Engineer: The target is a DUF4325 domain-containing protein from Sulfobacillus: MEPLIIDCAAFCHSPILGQRAQAQPLRTLLETHIAQNHPVICDFRGVEVLTSAFMDECFGQLWDHVPHDTLRTLIRVRHLNANNHAIWQFVLAHRNTASHPRHNDA

The starting nanobody, numbered sequentially like the target, is: ELQLVESGGGLVQAGGSLTVSCAASGFTISDYPLGWSRQAPGKERELVAYINPGGIADYEDTVKGRFTISRDNAKNTLYLQMNSLKPEDTAMYYCARGKDWSDNFDYWGQGTQVTVSG

Structure prediction before any mutation:
């Protein structure tokens, strides 16, 4: 089965992916293809800035709710620059080893 | 004990073909994403081919159509078939095991040298 290749900078219309609202359409597209057992490659070539908020909203949610073997089989992320790759590892490490902190600023 | 051992490198003329192999021990290769990376002198290591547990392959643009990644699960061995070789393909070739769905690799072989002349 041929994977769908998503040019993430083009899909989000920006080389700067910083906000949860930008991430939600990408997450929804991935969820749709996962439900159909359809492989997807997310290509981050051309994405210069990728924040933990974007990563958490898109990929952090998938990590929490989709079996990891399914993600390894269906989803590939490629061409993260060095800074963006570090953010990726940080977001996933926090989901594997710690409860999500609640925001208590009142 | 976990090992990745590359072999099959050598000297080849431009336009020629070569297959490199990576014998794995200590884990089952079909359970993990796997990749071939290369490093030329003075350059950064670059991933040129990737295969996921489902058998779906992905390639860097500069090798797409010329290189083919494959695996033989019965031999626990990963392969890279390289066709239409060019001098710029000259590099040390490493196989690697992936940790997750990104280009995050946790084990590497020692590499096998491929030299393309001419």
């Amino acid at each position: 089965m041929e994977p769908l290749i998503i040019d993430c900078a083009a899909f989000c219309h920006s080389p700067i992916l910083g906000q949860r609202a930008q991430a939600q359409p990408l997450r929804t597209l991935l969820e749709t293809h996962i439900a159909q057992n359809h492989p997807v490659i997310c290509d981050f070539r051309g994405v210069e800035v990728l924040t933990s908020a974007f990563m958490d909203e898109c990929f952090g949610q998938l990590w929490d709710h989709v079996p990891h073997d399914t993600l390894r089989t269906l989803i590939r992320v490629r061409h993260l620059n060095a800074n963006n790759h570090a953010i990726w590892q940080f977001v996933l490490a926090h989901r594997n080893t710690a409860s999500h902190p609640r925001h208590n600023d009142a | 004990e976990l090992q990745l051992v590359e072999s099959g490198g050598g000297l080849v003329q431009a336009g020629g073909s070569l297959t490199v192999s990576c014998a794995a021990s200590g884990f089952t290769i079909s359970d993990y994403p796997l990749g071939w990376s290369r490093q030329a002198p003075g350059k950064e290591r670059e991933l040129v081919a990737y295969i996921n547990p489902g058998g779906i392959a992905d390639y860097e643009d500069t090798v797409k159509g010329r290189f083919t990644i494959s695996r033989d699960n019965a031999k626990n061995t990963l392969y890279l078939q390289m066709n239409s070789l060019k001098p710029e393909d000259t590099a040390m070739y490493y196989c690697a095991r992936g940790k997750d769905w990104s280009d995050n690799f946790d084990y590497w072989g020692q590499g096998t040298q491929v030299t393309v002349s001419g």

Analyst: All structures and binding changes here are computed predictions, not measurements.

Engineer: The first round is Y32F+D103M+N104P. The binder's Y32, in CDR1, grazes target R72. In CDR3, D103 forms a salt bridge with target R76, and N104 rests on and hydrogen-bonds to target Q89. Would you expect these swaps to destabilise the complex?

Analyst: Yes, it is likely destabilised severely, and no reliable pose emerges. Methionine cannot keep the salt bridge and proline may distort the loop, but their effects can't be separated here.

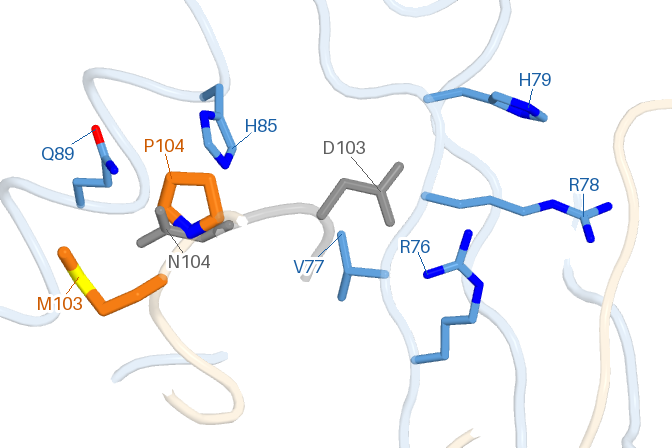
D103M+N104P laid onto the earlier pose near target R76, R78 and Q89, with old side chains gray, new ones orange and target residues blue. Throughout, dashed lines are the polar contacts of just the one model drawn; only those that persist from model to model count as bonds in the text.

Engineer: Y32G+Y50K+N104S revisits two of those positions and changes CDR2's Y50, which lies against target R76. Can it out-bind the running best?

Analyst: No, it is predicted to fall far short, with no dependable placement. Lysine may be repelled by that arginine, though the other swaps could contribute.

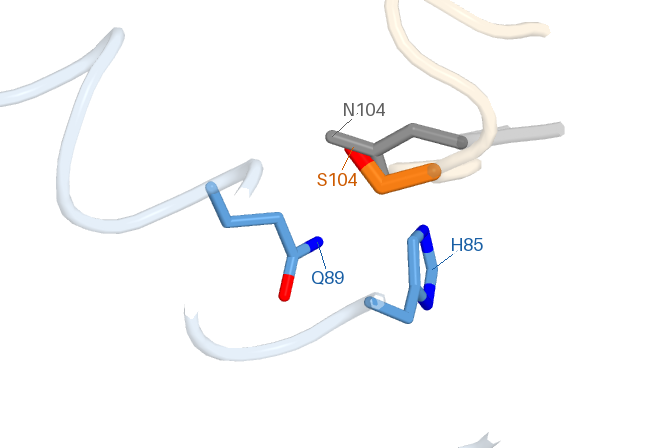
N104S beside target H85 and Q89.

Engineer: In A57T+N104Y, CDR2's A57 has no lasting target contact, while N104 has its bond to target Q89. Would the binder bind better or worse?

Analyst: Neither, it should be similar, so the starting design stays. T57 remains unengaged, and Y104 leans on target H85 and Q89. Binder D103 gains a backbone bond with target V77 and packing against target R78, packing that binder D58 loses.

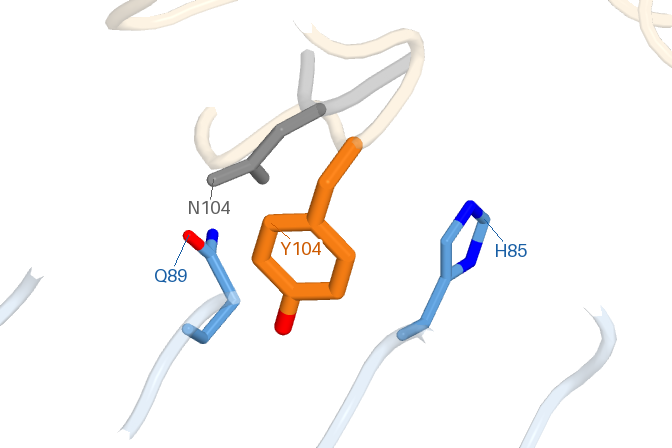
N104Y with target H85 and Q89.

Engineer: Is N104Y alone, replacing that same partner of target Q89, a favourable change?

Analyst: It is predicted to be neutral and isn't kept. The ring again meets H85 and Q89 on the target helix, so added packing may roughly repay the lost hydrogen bond.

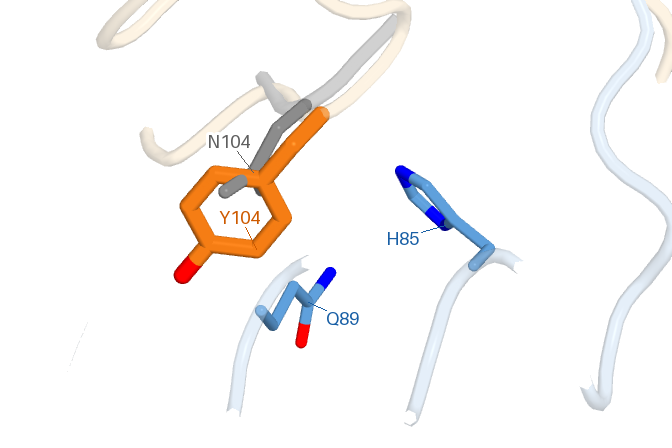
The single swap N104Y near target H85 and Q89.

Engineer: Y50T removes the ring lying against target R76. How would you characterise its impact on the bound state?

Analyst: The modelled bound state is strongly destabilised, with no trustworthy pose. This swap stands alone, so Y50 itself matters. An aromatic face suits arginine's flat, charged group, and threonine is probably too small to substitute.

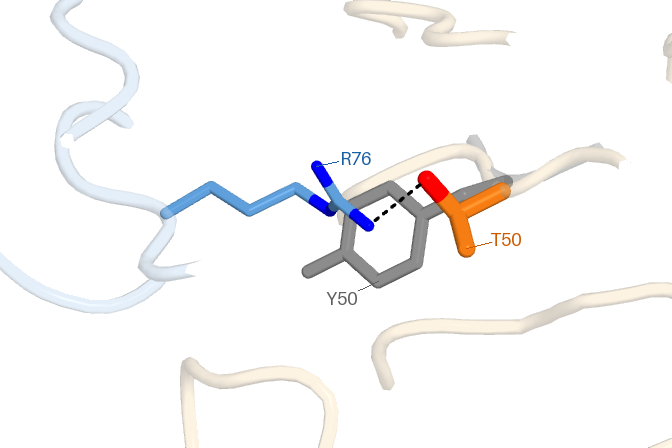
Y50T next to target R76.

Engineer: Y50E+P53Y+S102F changes that tyrosine again, along with CDR2's P53, which sits against target R72, and CDR3's S102, which touches and hydrogen-bonds to target W88. Should it be considered a gain-of-binding variant?

Analyst: No, it is predicted to lose binding heavily and can't be placed with confidence. Glutamate offers target R76 an opposite charge but no ring, and the new aromatics may crowd their sites.

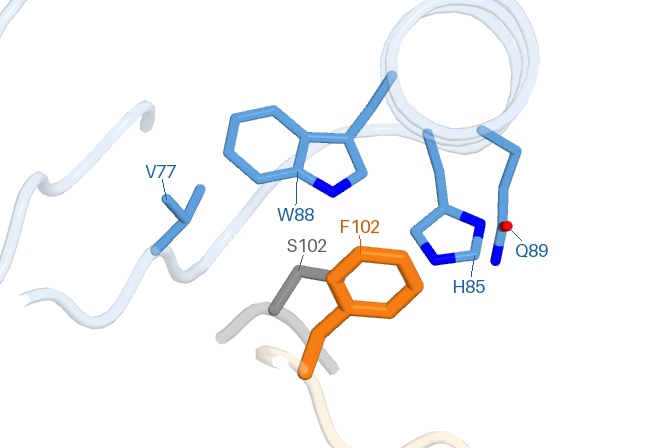
S102F among target V77, H85, W88 and Q89.

Engineer: CDR3's W101 nestles among target F59, W63, L71, I75 and W88, with a backbone-to-backbone hydrogen bond to target V77. Would you expect W101Y to destabilise the complex?

Analyst: No, the complex is likely stabilised, and this becomes the running best. Y101 keeps those contacts, adds packing with target V77 and hydrogen-bonds to the backbone of target F59. Tyrosine seems to fill the hydrophobic pocket while satisfying a polar group within it. Binder K99 also gains a backbone bond to target R72, and binder D100 meets target W88, while binder D58 loses packing against target R76.

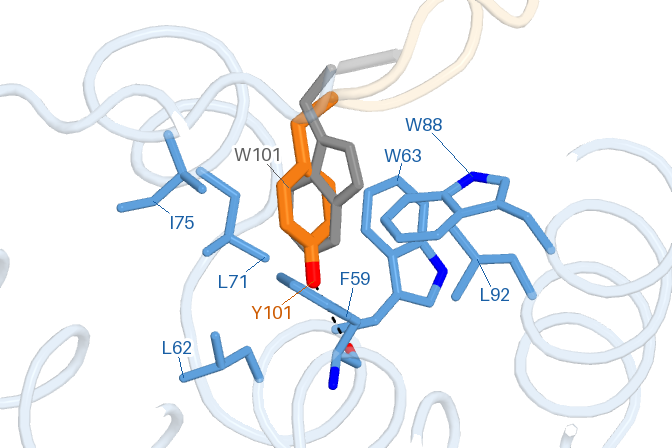
W101Y among target F59, W63, L71, I75 and W88.

Engineer: With Y101 in place, take D31F+P53A+N104E. CDR1's D31 skims target D69 and R72, P53 rests on target R72, and N104 touches target H85 while bonding to Q89. Can this variant out-bind the running best?

Analyst: No, the prediction is a tie, so it is set aside. F31 stays peripheral, A53 adds a backbone bond to target R72, and E104 hydrogen-bonds to target H85 instead of Q89. These changes may be minor or may cancel.

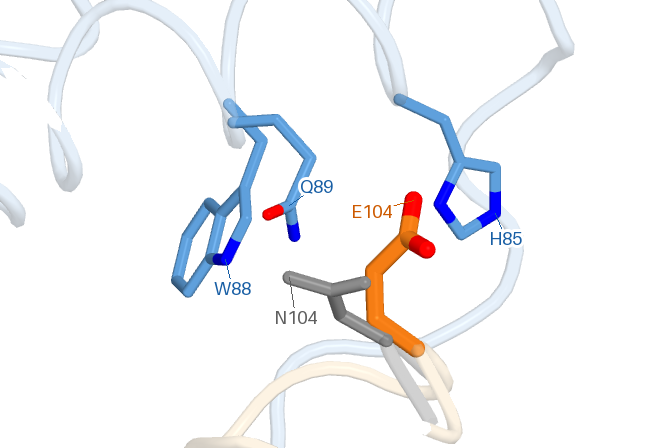
N104E beside target H85, W88 and Q89.

Engineer: Binder Y32 now has no persistent contact, and N104 still meets target H85 and Q89. Would binding be better or worse after Y32N+N104D?

Analyst: Worse, by the prediction. Yet D104 hydrogen-bonds to both target residues, and binder D61 gains a salt bridge with target R45, so the contacts don't explain it. N32 remains unengaged; perhaps the tyrosine supports the binder's own loops.

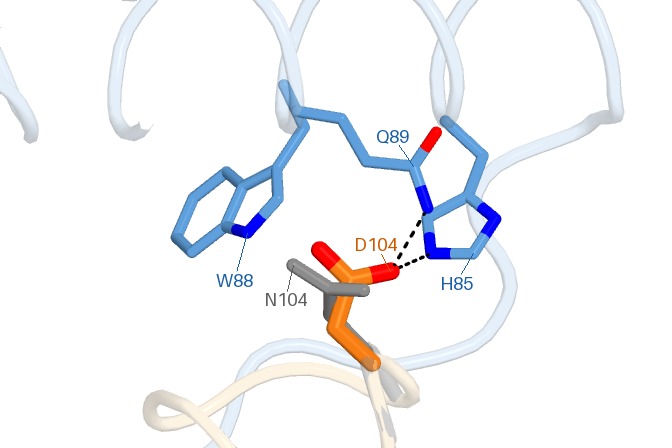
N104D near target H85, W88 and Q89.

Engineer: Is N104P by itself, replacing the asparagine bonded to target Q89, favourable for binding?

Analyst: No, it is computed to be highly unfavourable, leaving no convincing pose. Tyrosine gives up the same bond harmlessly, so proline's constrained backbone is the likelier problem.

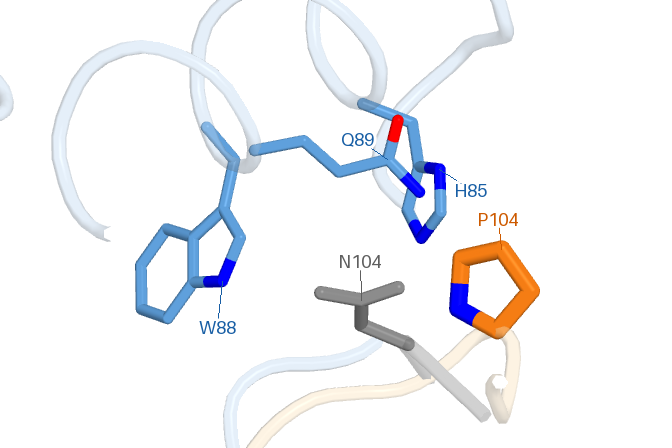
N104P laid onto the earlier pose, with target H85, W88 and Q89.

Engineer: In CDR2, N52 hydrogen-bonds to the backbone of target T73, and D58 forms salt bridges with target R76 and R78. How would you characterise the impact of N52Y+D58E?

Analyst: The predicted bound state is greatly destabilised, and its geometry is uncertain. Tyrosine may be too bulky, or glutamate's extra length may misplace the charge. This round can't distinguish them.

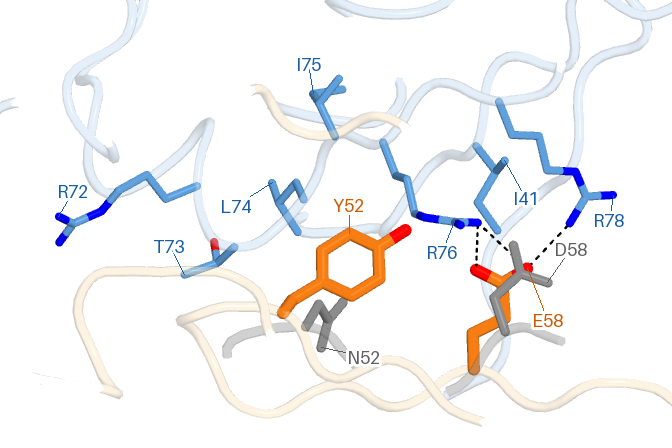
N52Y+D58E near target I41, T73, R76 and R78.

Engineer: In D31G+G54N+N104D, D31 brushes target D69 and R72, CDR2's G54 hardly reaches target T73, and N104 meets target H85 and Q89. Is this a gain-of-binding variant?

Analyst: Yes, it gains predicted binding, and all three swaps carry forward. N54 settles against target T73, D104 keeps the bond to target Q89, and G31 stays marginal. The added CDR2 contact is a plausible cause, but no variant isolates it.

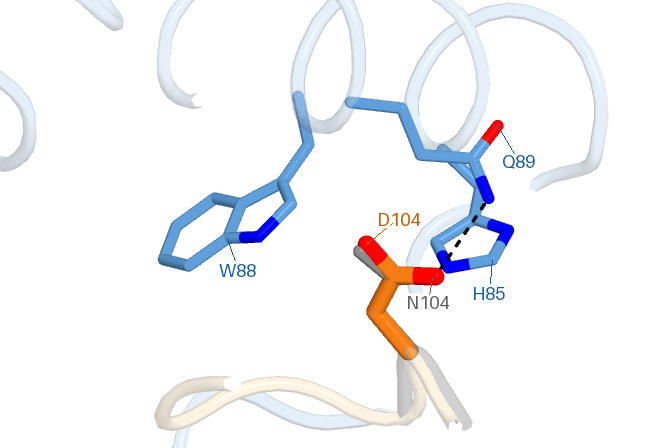
N104D alongside target H85, W88 and Q89.

Engineer: N52A+D104Y removes the side chains hydrogen-bonded to target T73's backbone and target Q89, respectively. Would you expect it to destabilise the complex?

Analyst: No, the complex is likely stabilised, making this the running best. A52 only grazes target T73, and Y104 lies against target Q89. Binder N54 now bonds to that threonine's backbone, and binder K99 and D100 to that glutamine. Neighbours taking over the bonds may explain the gain, although binder D58 and S102 lose packing with target R78 and V77, respectively. Neither swap can be credited alone.

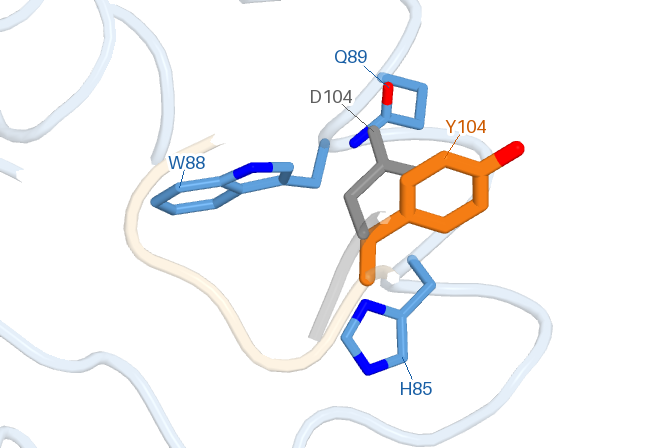
D104Y beside target H85, W88 and Q89.

Engineer: Y50R+S102Y replaces the ring against target R76 and the serine bonded to target W88. Can it out-bind the running best?

Analyst: No, it is expected to fall far short, with no credible pose. Every replacement tried for Y50 lacks its ring, which may be explanation enough. Tyrosine could also be too large at binder position 102.

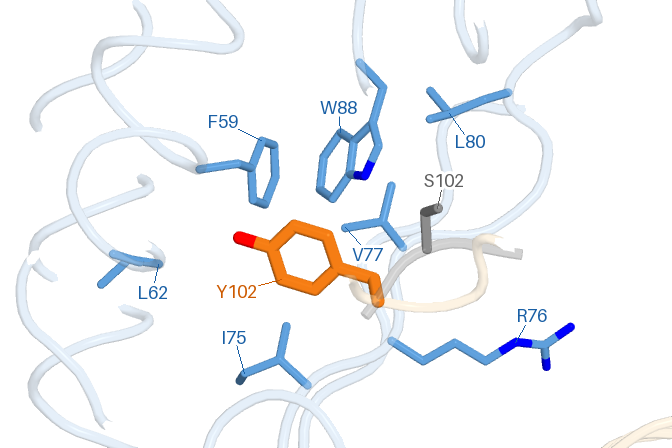
S102Y laid onto the earlier pose, near target F59, V77, L80 and W88.

Engineer: Binder A52 skims target T73, and N54 bonds to that residue's backbone. CDR3's K99 has a backbone bond to target R72 and a hydrogen bond to target Q89. Would binding be better or worse after A52G+N54S+K99F?

Analyst: Much worse, as modelled. G52 loses steady contact, S54 scarcely reaches target T73, and F99 keeps only the backbone bond. Binder D58 regains packing against target R76, but the lost bonds to target T73 and Q89 probably matter more.

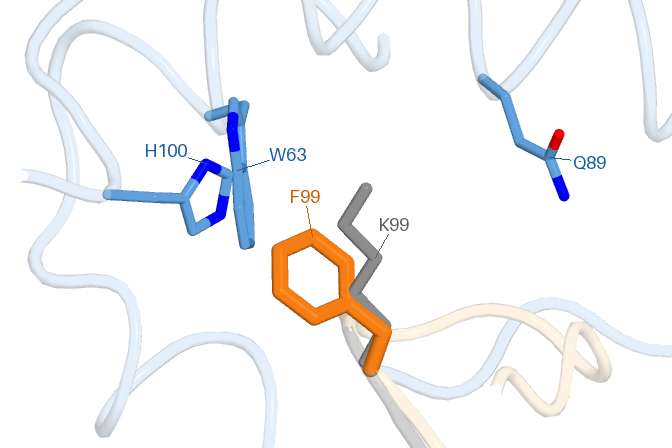
K99F with target W63, Q89 and H100.

Engineer: CDR1's P33 rests on target R72, and Y104 on target Q89. Binder D103 has a salt bridge to target R76, a backbone bond to V77 and packing against R78. Is P33L+D103G+Y104G favourable?

Analyst: No, it is predicted to be very unfavourable, with no settled pose. The glycines remove charge and packing and may loosen CDR3, while leucine could disturb CDR1.

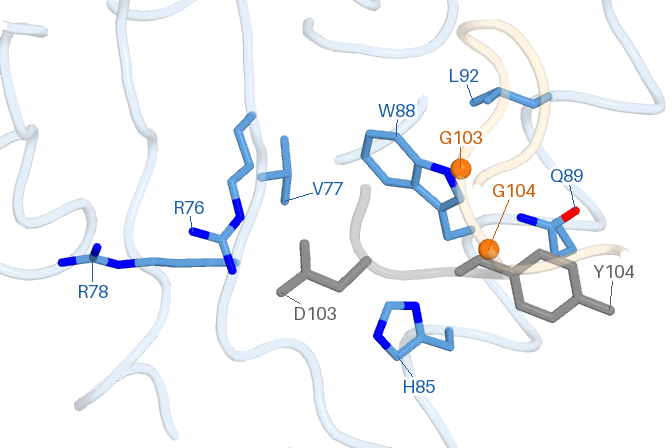
D103G+Y104G laid onto the earlier pose, near target R76, V77, R78 and Q89.

Engineer: Which design is best overall?

Analyst: The one carrying D31G+N52A+G54N+W101Y+N104Y, with a confidently modelled interface and far better predicted binding than the start: ELQLVESGGGLVQAGGSLTVSCAASGFTISGYPLGWSRQAPGKERELVAYIAPNGIADYEDTVKGRFTISRDNAKNTLYLQMNSLKPEDTAMYYCARGKDYSDYFDYWGQGTQVTVSG

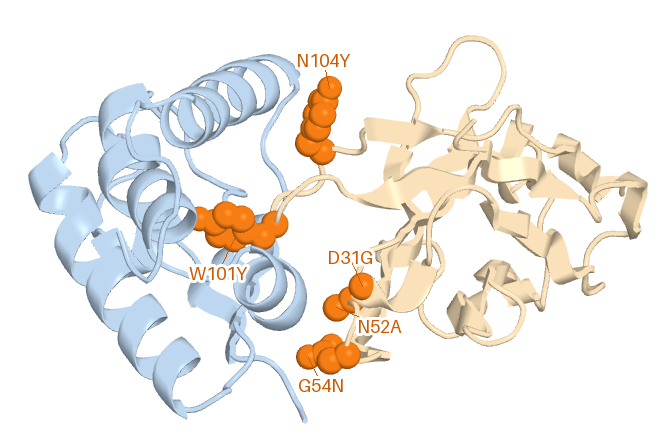
The whole final complex, target pale blue and binder pale orange, with side chains that differ from the start as orange spheres.

Engineer: What does this target want from a binder?

Analyst: The predictions favour an aromatic at binder position 101, in the pocket lined by target F59, W63, L71, I75 and W88. Tyrosine outdoes tryptophan, probably because it also bonds to the pocket's backbone. Along the target strand bearing R76 and R78, they favour binder Y50's ring and the negative charges of D58 and D103.

Around that core, they favour polar side chains: binder N54 for target T73, and binder K99, D100 and S102 for target W88 and Q89. Binder P33 and P53 rest against target R72, and binder I56 against target P3 and P39. Binder position 31 appears permissive, and 104 accommodates asparagine, tyrosine or an acid.

The clearest things to avoid are losing Y50 and placing proline at 104. Bulky aromatics at 52, 99 or 102 and removal of D103's charge also look unfavourable, though that evidence comes only from combined swaps.